# Reading the interface between a minibinder and RimM

The target is the 16S rRNA processing protein RimM from Alicyclobacillaceae, possibly a single domain of it: MFTVKVPVAIKLILTEAAKKGITGEINNAIQGIQHELEQIEFQARKALQDAEQHGPEAVQSLTARINQERGMRMERREQLMQQLVQIQQSEIGSEINGGQVESTVEVRVGDNWEEKVQANEIVLKDGVVVEIRRAGV

The starting design is an 85-residue helical minibinder: SMEKAEKVAKAAIRKLRREVKEEYGEDIAKRLAFDELVGDAKQAYVQAYANHGPDGDEDEILEDFWEALEERVASLLEALLEEDA

The site lies on the target's helices. Ile30, Met81, Leu84 and Val85 offer a hydrophobic patch, with charged residues such as Glu41, Arg70, Arg77 and Glu78 further along. The binder meets this surface mainly with its third helix, joined by Met2 from the first helix and Arg72 from the fourth.

Each design makes one or more swaps in the running best and is compared with it. All structures and binding effects here are computed, and only experiments could confirm them.

## 1. K42M

Binder Lys42, on helix 3, forms a salt bridge with target Glu78 and packs against Met81. With methionine there, the design is predicted to bind worse. The binder docks differently, with Met42 against target Gln34. Methionine keeps a long, flexible chain but lacks the charge, so the salt bridge probably helps set the binder's orientation.

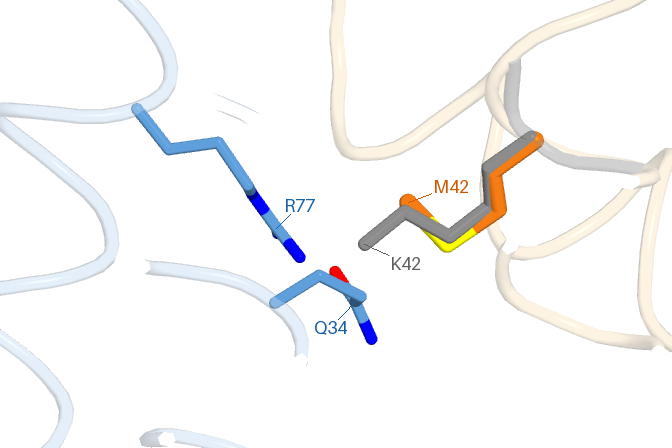
K42M near target Gln34 and Arg77, with the old binder laid onto the new pose, the old side chain gray, the new one orange and target residues blue. Each close-up shows one of several predicted models, with close polar atoms joined by dashes; some don't hold up in repeat predictions, and the text doesn't count them.

## 2. M2L + Q47L

Binder Met2 rests on target Met81, Gln82 and Val85, while Gln47 only grazes Asn27, Ile30 and Gln31. Predicted binding is about the same, and the starting design stays the running best. Leu2 keeps only Gln82, and Leu47 comes near Leu84 without packing firmly. Either these edge contacts count for little or the swaps offset each other.

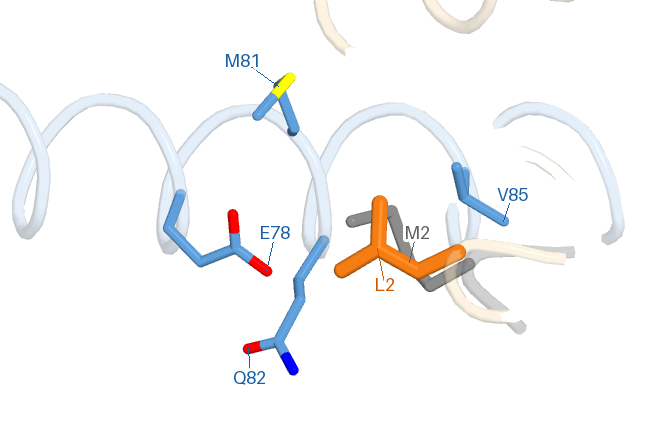
M2L beside target Glu78, Met81, Gln82 and Val85.

## 3. E83A

Binder Glu83, near the end of helix 4, makes only glancing contact with target Arg45. The alanine version is predicted to bind worse. Ala83 is still near Arg45; elsewhere, binder Gln43 loses its hydrogen bond to target Arg77 and Gln47 gains one to Asn27. Longer-range attraction between glutamate and arginine may matter, but the local contacts do not explain the result.

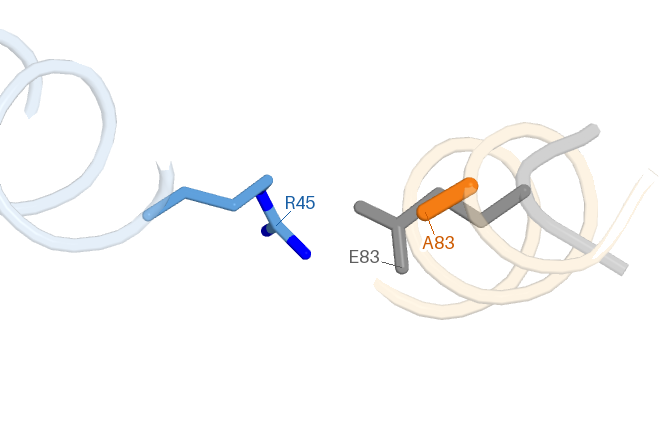
E83A beside target Arg45.

## 4. Q47E

Binder Gln47 sits loosely beside target Asn27, Ile30 and Gln31. Glutamate leaves predicted binding essentially unchanged and is not kept. It brushes the same residues, none of them charged, so the new charge presumably finds little to attract or repel it.

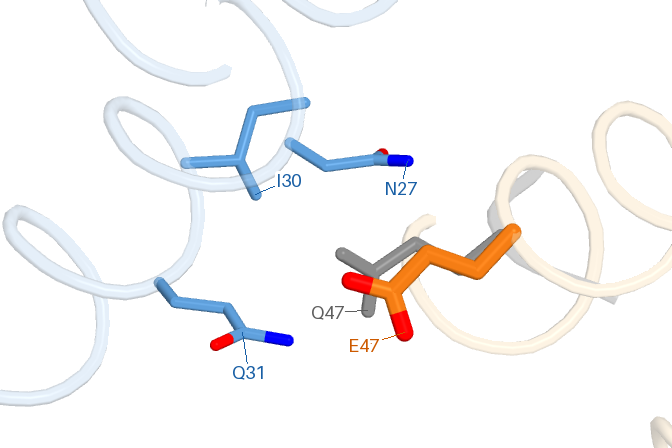
Q47E beside target Asn27, Ile30 and Gln31.

## 5. R72P

Binder Arg72 reaches from helix 4 to form a salt bridge with target Glu41. The prediction for proline is worse binding. Pro72 has no lasting contact with the target, and binder Glu36 now lies close to Glu41, a like charge. Proline also lacks the amide hydrogen that a helix needs, so the cost could be structural as well as electrostatic.

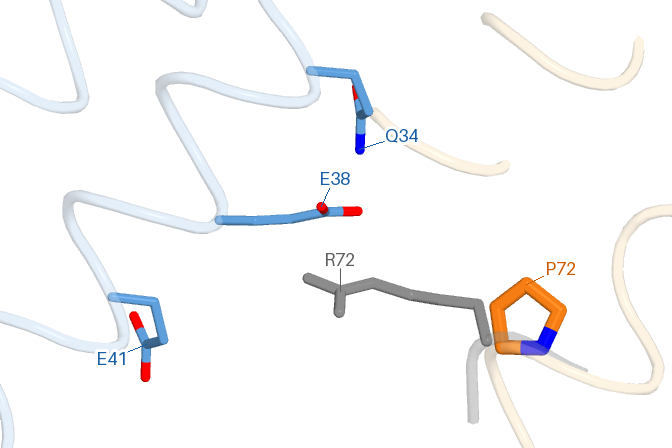
R72P with target Gln34, Glu38 and Glu41.

## 6. K42F

Here phenylalanine replaces binder Lys42, the partner of target Glu78 and Met81. This design is predicted to bind far worse. No reliable docking emerges, so there are no new contacts to read. Both replacements so far remove the positive charge, and a rigid ring may also be harder to accommodate than methionine.

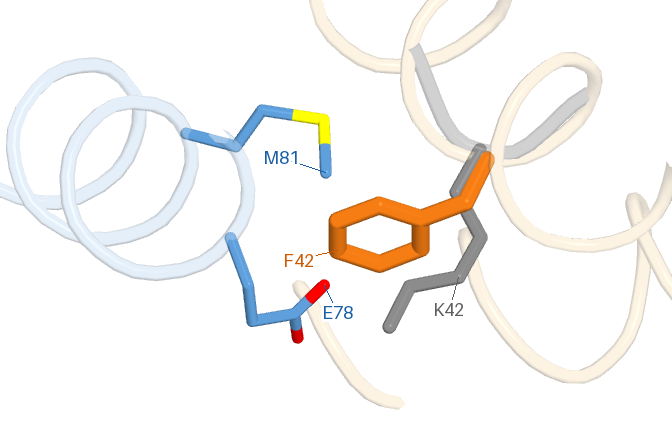
K42F laid onto the earlier design's pose, with target Glu78 and Met81.

## 7. A33Q + E36F

Binder Ala33, in the loop before helix 3, has no regular target partner, and Glu36 forms a salt bridge with target Arg70. Together the swaps are predicted to bind better, and this design becomes the running best.

Gln33 hydrogen bonds to Arg70, while Phe36 packs against target Asn67, Arg70 and Met74. Binder Gln47 also gains a hydrogen bond to target Asn27. An exposed salt bridge competes with water, so burying a ring against long side chains may be worth more, particularly when glutamine supplies a polar partner for the arginine. The credit belongs to the pair, since neither swap is made alone.

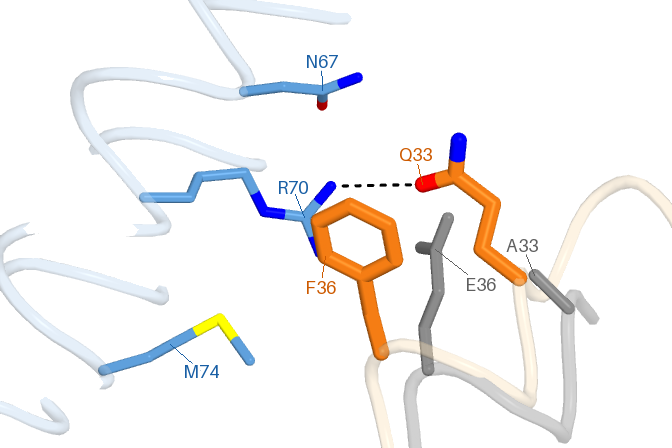
E36F and A33Q with target Asn67, Arg70 and Met74.

## 8. K21E

Binder Lys21 lies on helix 1, with no sustained contact to the target. Reversing its charge gives a design predicted to bind better, which takes over as the running best.

Glu21 makes no steady contact either, yet the modelled interface differs. Binder Gln33 now packs on target Arg45 and Leu48, and the backbone of Leu32 hydrogen bonds to Arg45. Phe36 lies against that same region, and binder Arg72 pairs with target Glu38. The swap might act through overall charge or the binder's own helix packing, but no direct contact accounts for it.

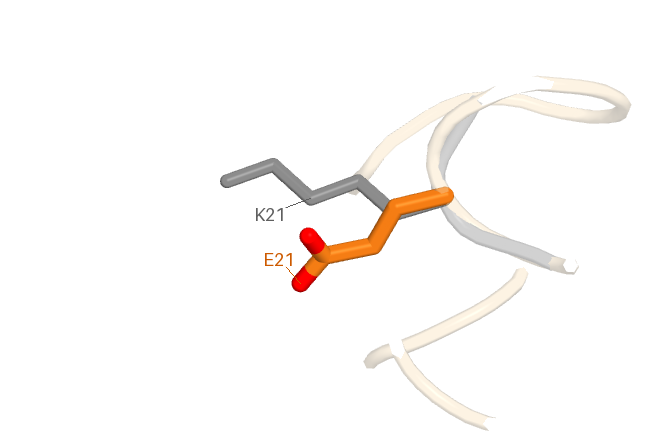
K21E with the old binder laid onto the new pose and no target residue close enough to be drawn.

## 9. L32A + A74E

Binder Leu32, on helix 2, hydrogen bonds to target Arg45 through its backbone, while Ala74 on helix 4 is away from the interface. The design is predicted to bind about as well as the running best, and neither swap is kept. Ala32 preserves the hydrogen bond, as a backbone contact allows, and Glu74 finds no target partner.

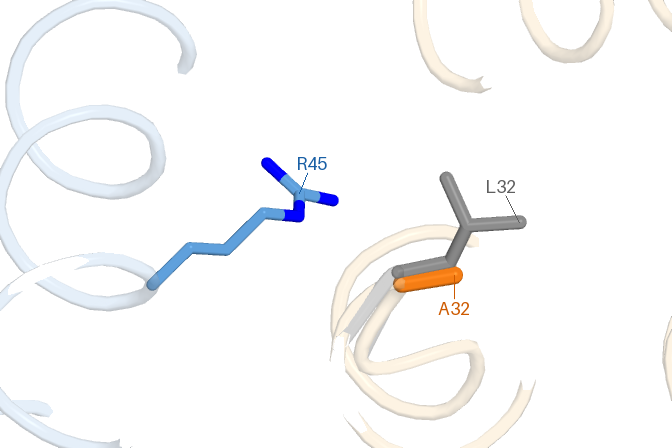
L32A beside target Arg45.

## 10. A50L + R72L

Binder Ala50, on helix 3, nestles against target Leu84 and Gln88. Arg72 pairs with target Glu38, though it also sits near the like-charged Arg45. With leucine at both positions, the design is predicted to bind far worse.

Leu50 still touches Leu84 and Gln88, but Leu72 loses the target and the binder shifts. Binder Leu32 and Gln33 leave target Arg45, and Gln33 returns to Arg70. Crowding at position 50, the missing salt bridge, or both could be responsible.

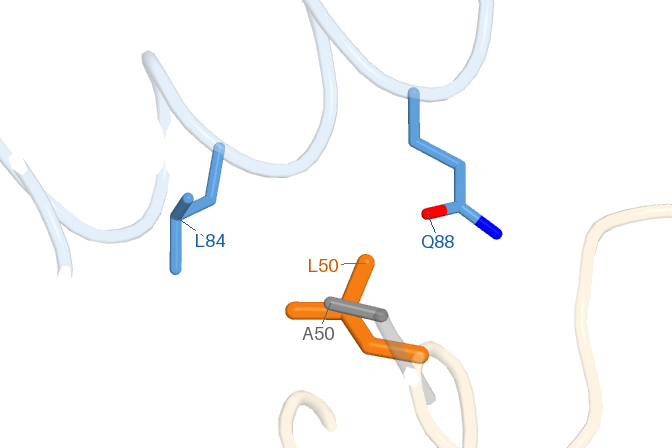
A50L against target Leu84 and Gln88.

## 11. L32Q + L37Q

Binder Leu32 provides the backbone hydrogen bond to target Arg45, and Leu37 on helix 3 just reaches the same arginine. Far worse binding is predicted for the pair. Neither glutamine holds a target contact, binder Gln33 leaves Arg45 and Leu48, and Phe36 loses target Ala44.

Since the design with Ala32 held up, leucine itself seems dispensable there. Polar side chains at one or both positions may instead disturb the hydrophobic packing that supports the loop.

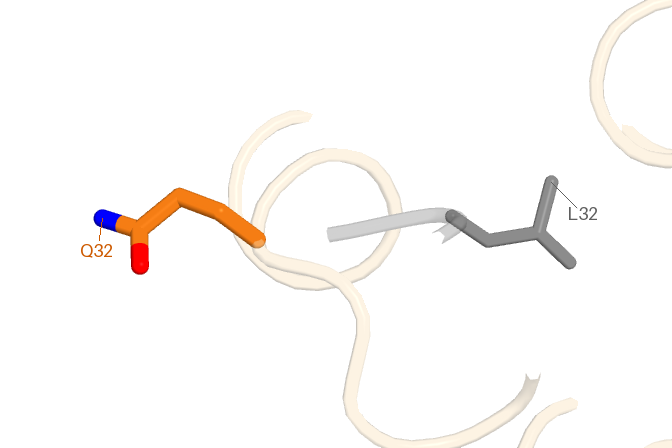
L32Q with the old binder laid onto the new pose and no target residue near enough to be drawn.

## 12. A50V

Valine replaces binder Ala50, whose methyl group meets target Leu84 and Gln88. The design is predicted to bind worse. Val50 keeps only Leu84, and the links from binder Gln47 to target Asn27 and from binder Arg72 to target Glu38 both disappear. A branched side chain probably props the helices apart, and valine is also less comfortable in a helix than alanine.

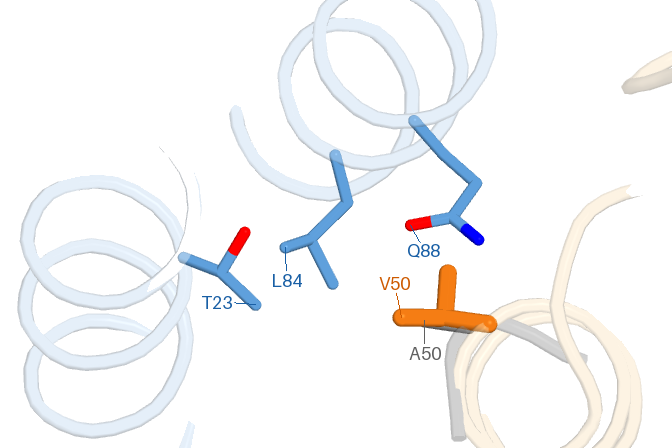
A50V with target Thr23, Leu84 and Gln88.

## 13. A50L

This time leucine at binder position 50, facing target Leu84 and Gln88, is the only change. It is predicted to bind far worse than the alanine. Leu50 keeps both neighbours, but the binder shifts: Met2 loses target Val85, and Leu32 and Gln33 lose Arg45. Gln33 and Phe36 take up contacts around target Arg70 instead.

This swap alone is therefore enough for a loss like that of design 10. Taken with valine, it suggests that the close approach here leaves room for only a small side chain.

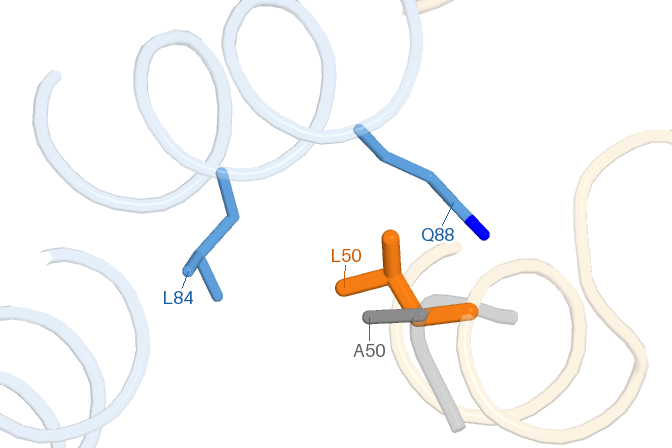
A50L beside target Leu84 and Gln88.

## 14. V20F + Q47V

Binder Val20, on helix 1, has no steady target contact, and Gln47 hydrogen bonds to target Asn27 in the running best. The outcome is a design predicted to bind far worse. Phe20 stays clear of the target and Val47 merely brushes Asn27. The binder shifts, losing its Leu32 and Gln33 contacts with target Arg45.

Valine cannot make the hydrogen bond, but position 47 tolerated other residues in the starting design, before that bond formed. The bulky Phe20 may also disturb the binder's fold, and the two effects cannot be separated.

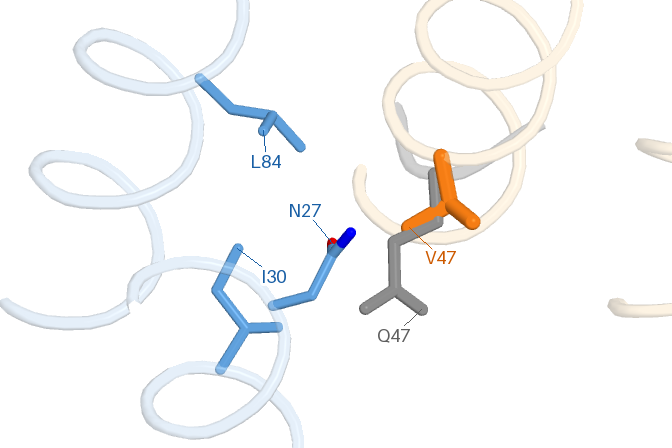
Q47V with target Asn27, Ile30 and Leu84.

## 15. Q33H

Binder Gln33 lies against target Arg45 and Leu48. Histidine makes no real difference to predicted binding, so glutamine stays. His33 packs on the same residues, suggesting that a medium-sized polar side chain serves here without needing to be an amide.

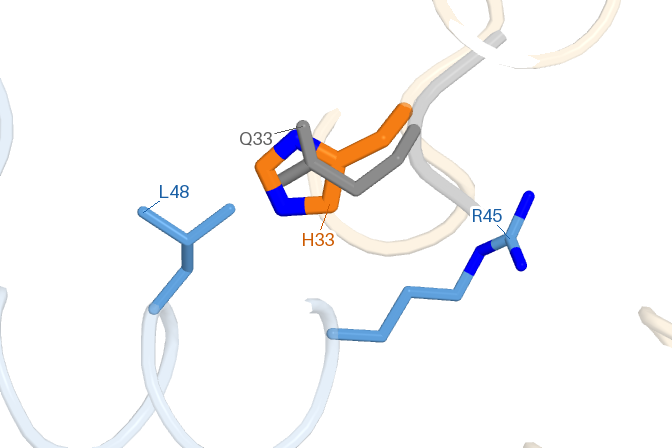
Q33H against target Arg45 and Leu48.

## 16. Q43E

Binder Gln43, central on helix 3, packs on target Ile30 and Met81 and hydrogen bonds to Gln34 and Arg77. Glutamate is predicted to bind far worse. Glu43 retains the packing but loses both hydrogen bonds, and forms no salt bridge with Arg77.

The two side chains are nearly the same shape, which points to chemistry. An amide both donates and accepts hydrogen bonds, whereas a carboxylate only accepts them and is costly to bury beside hydrophobic residues.

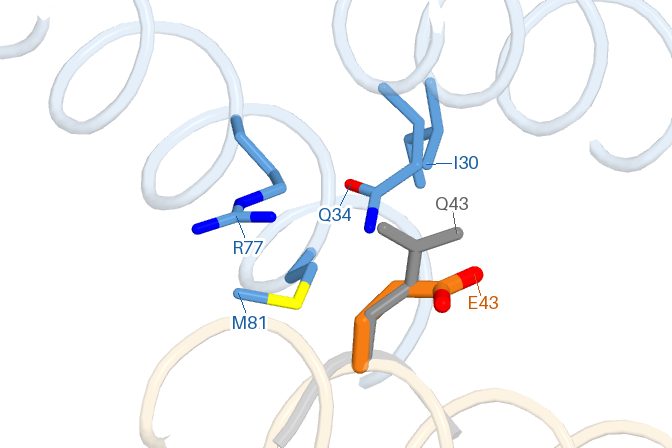
Q43E among target Ile30, Gln34, Arg77 and Met81.

## 17. Q43R + R72Y

These swaps replace binder Gln43, which hydrogen bonds to target Gln34 and Arg77, and Arg72, which pairs with target Glu38. The combination is predicted to bind far worse. Arg43 packs on Ile30, Gln34 and Met81, but loses the hydrogen bonds and brings its positive charge close to Arg77. Tyr72 has no steady partner, and binder Leu32 and Gln33 lose target Arg45. The result fits a preference for a neutral residue at position 43, though the lost salt bridge may contribute.

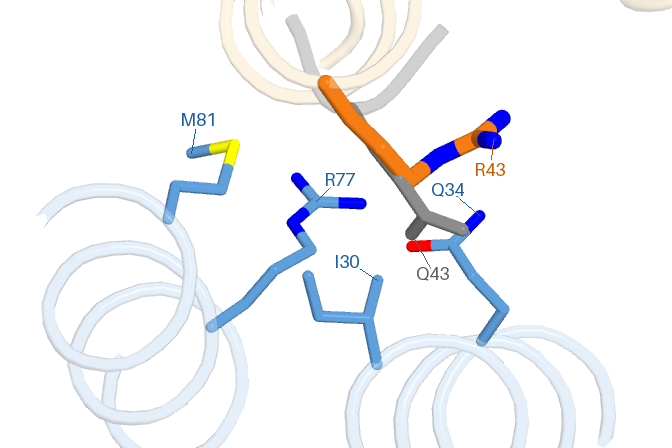
Q43R among target Ile30, Gln34, Arg77 and Met81.

## What this target wants from a binder

The best design overall is design 8, carrying K21E + A33Q + E36F: SMEKAEKVAKAAIRKLRREVEEEYGEDIAKRLQFDFLVGDAKQAYVQAYANHGPDGDEDEILEDFWEALEERVASLLEALLEEDA

It is predicted to bind far better than the start, and its interface is modelled with confidence.

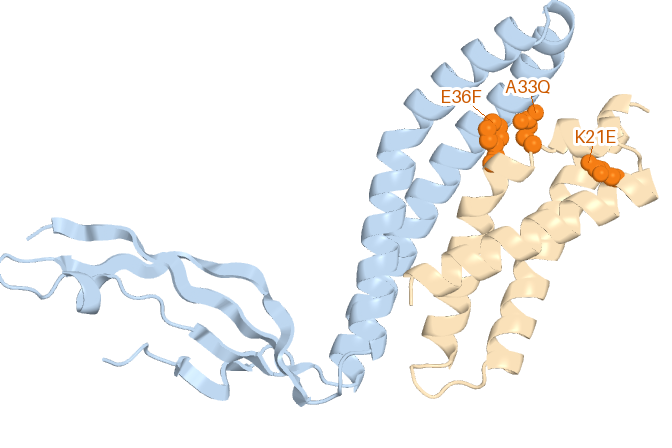
The whole final complex, with the target pale blue, the binder pale orange and the side chains that differ from the start as orange spheres.

The predictions favor a closely seated helix 3. They prefer a positive Lys42 facing target Glu78, a neutral Gln43 bonding to target Gln34 and Arg77, and a small Ala50 against target Leu84 and Gln88. Binder Val46 and Met2 cover the patch around target Met81, and Asp40 pairs with target Arg77, although Val46 and Asp40 were never varied.

At the other end of the site, the predictions favor an aromatic Phe36 together with glutamine or histidine at position 33. The ring packs among target Glu41, Ala44, Arg45, Leu48, Ile66 and Arg70. Nearby, the backbone of binder Leu32 holds target Arg45, and binder Lys30 pairs with target Glu52. Arg72 looks worth keeping opposite target Glu38, though its only lone replacement was proline. Glu21 and Glu83 are also favored, for reasons the contacts leave open.

The changes to avoid, on these predictions, are a hydrophobic residue at 42, a charge at 43, added bulk at 50, proline at 72 and the paired loss of the leucines at 32 and 37.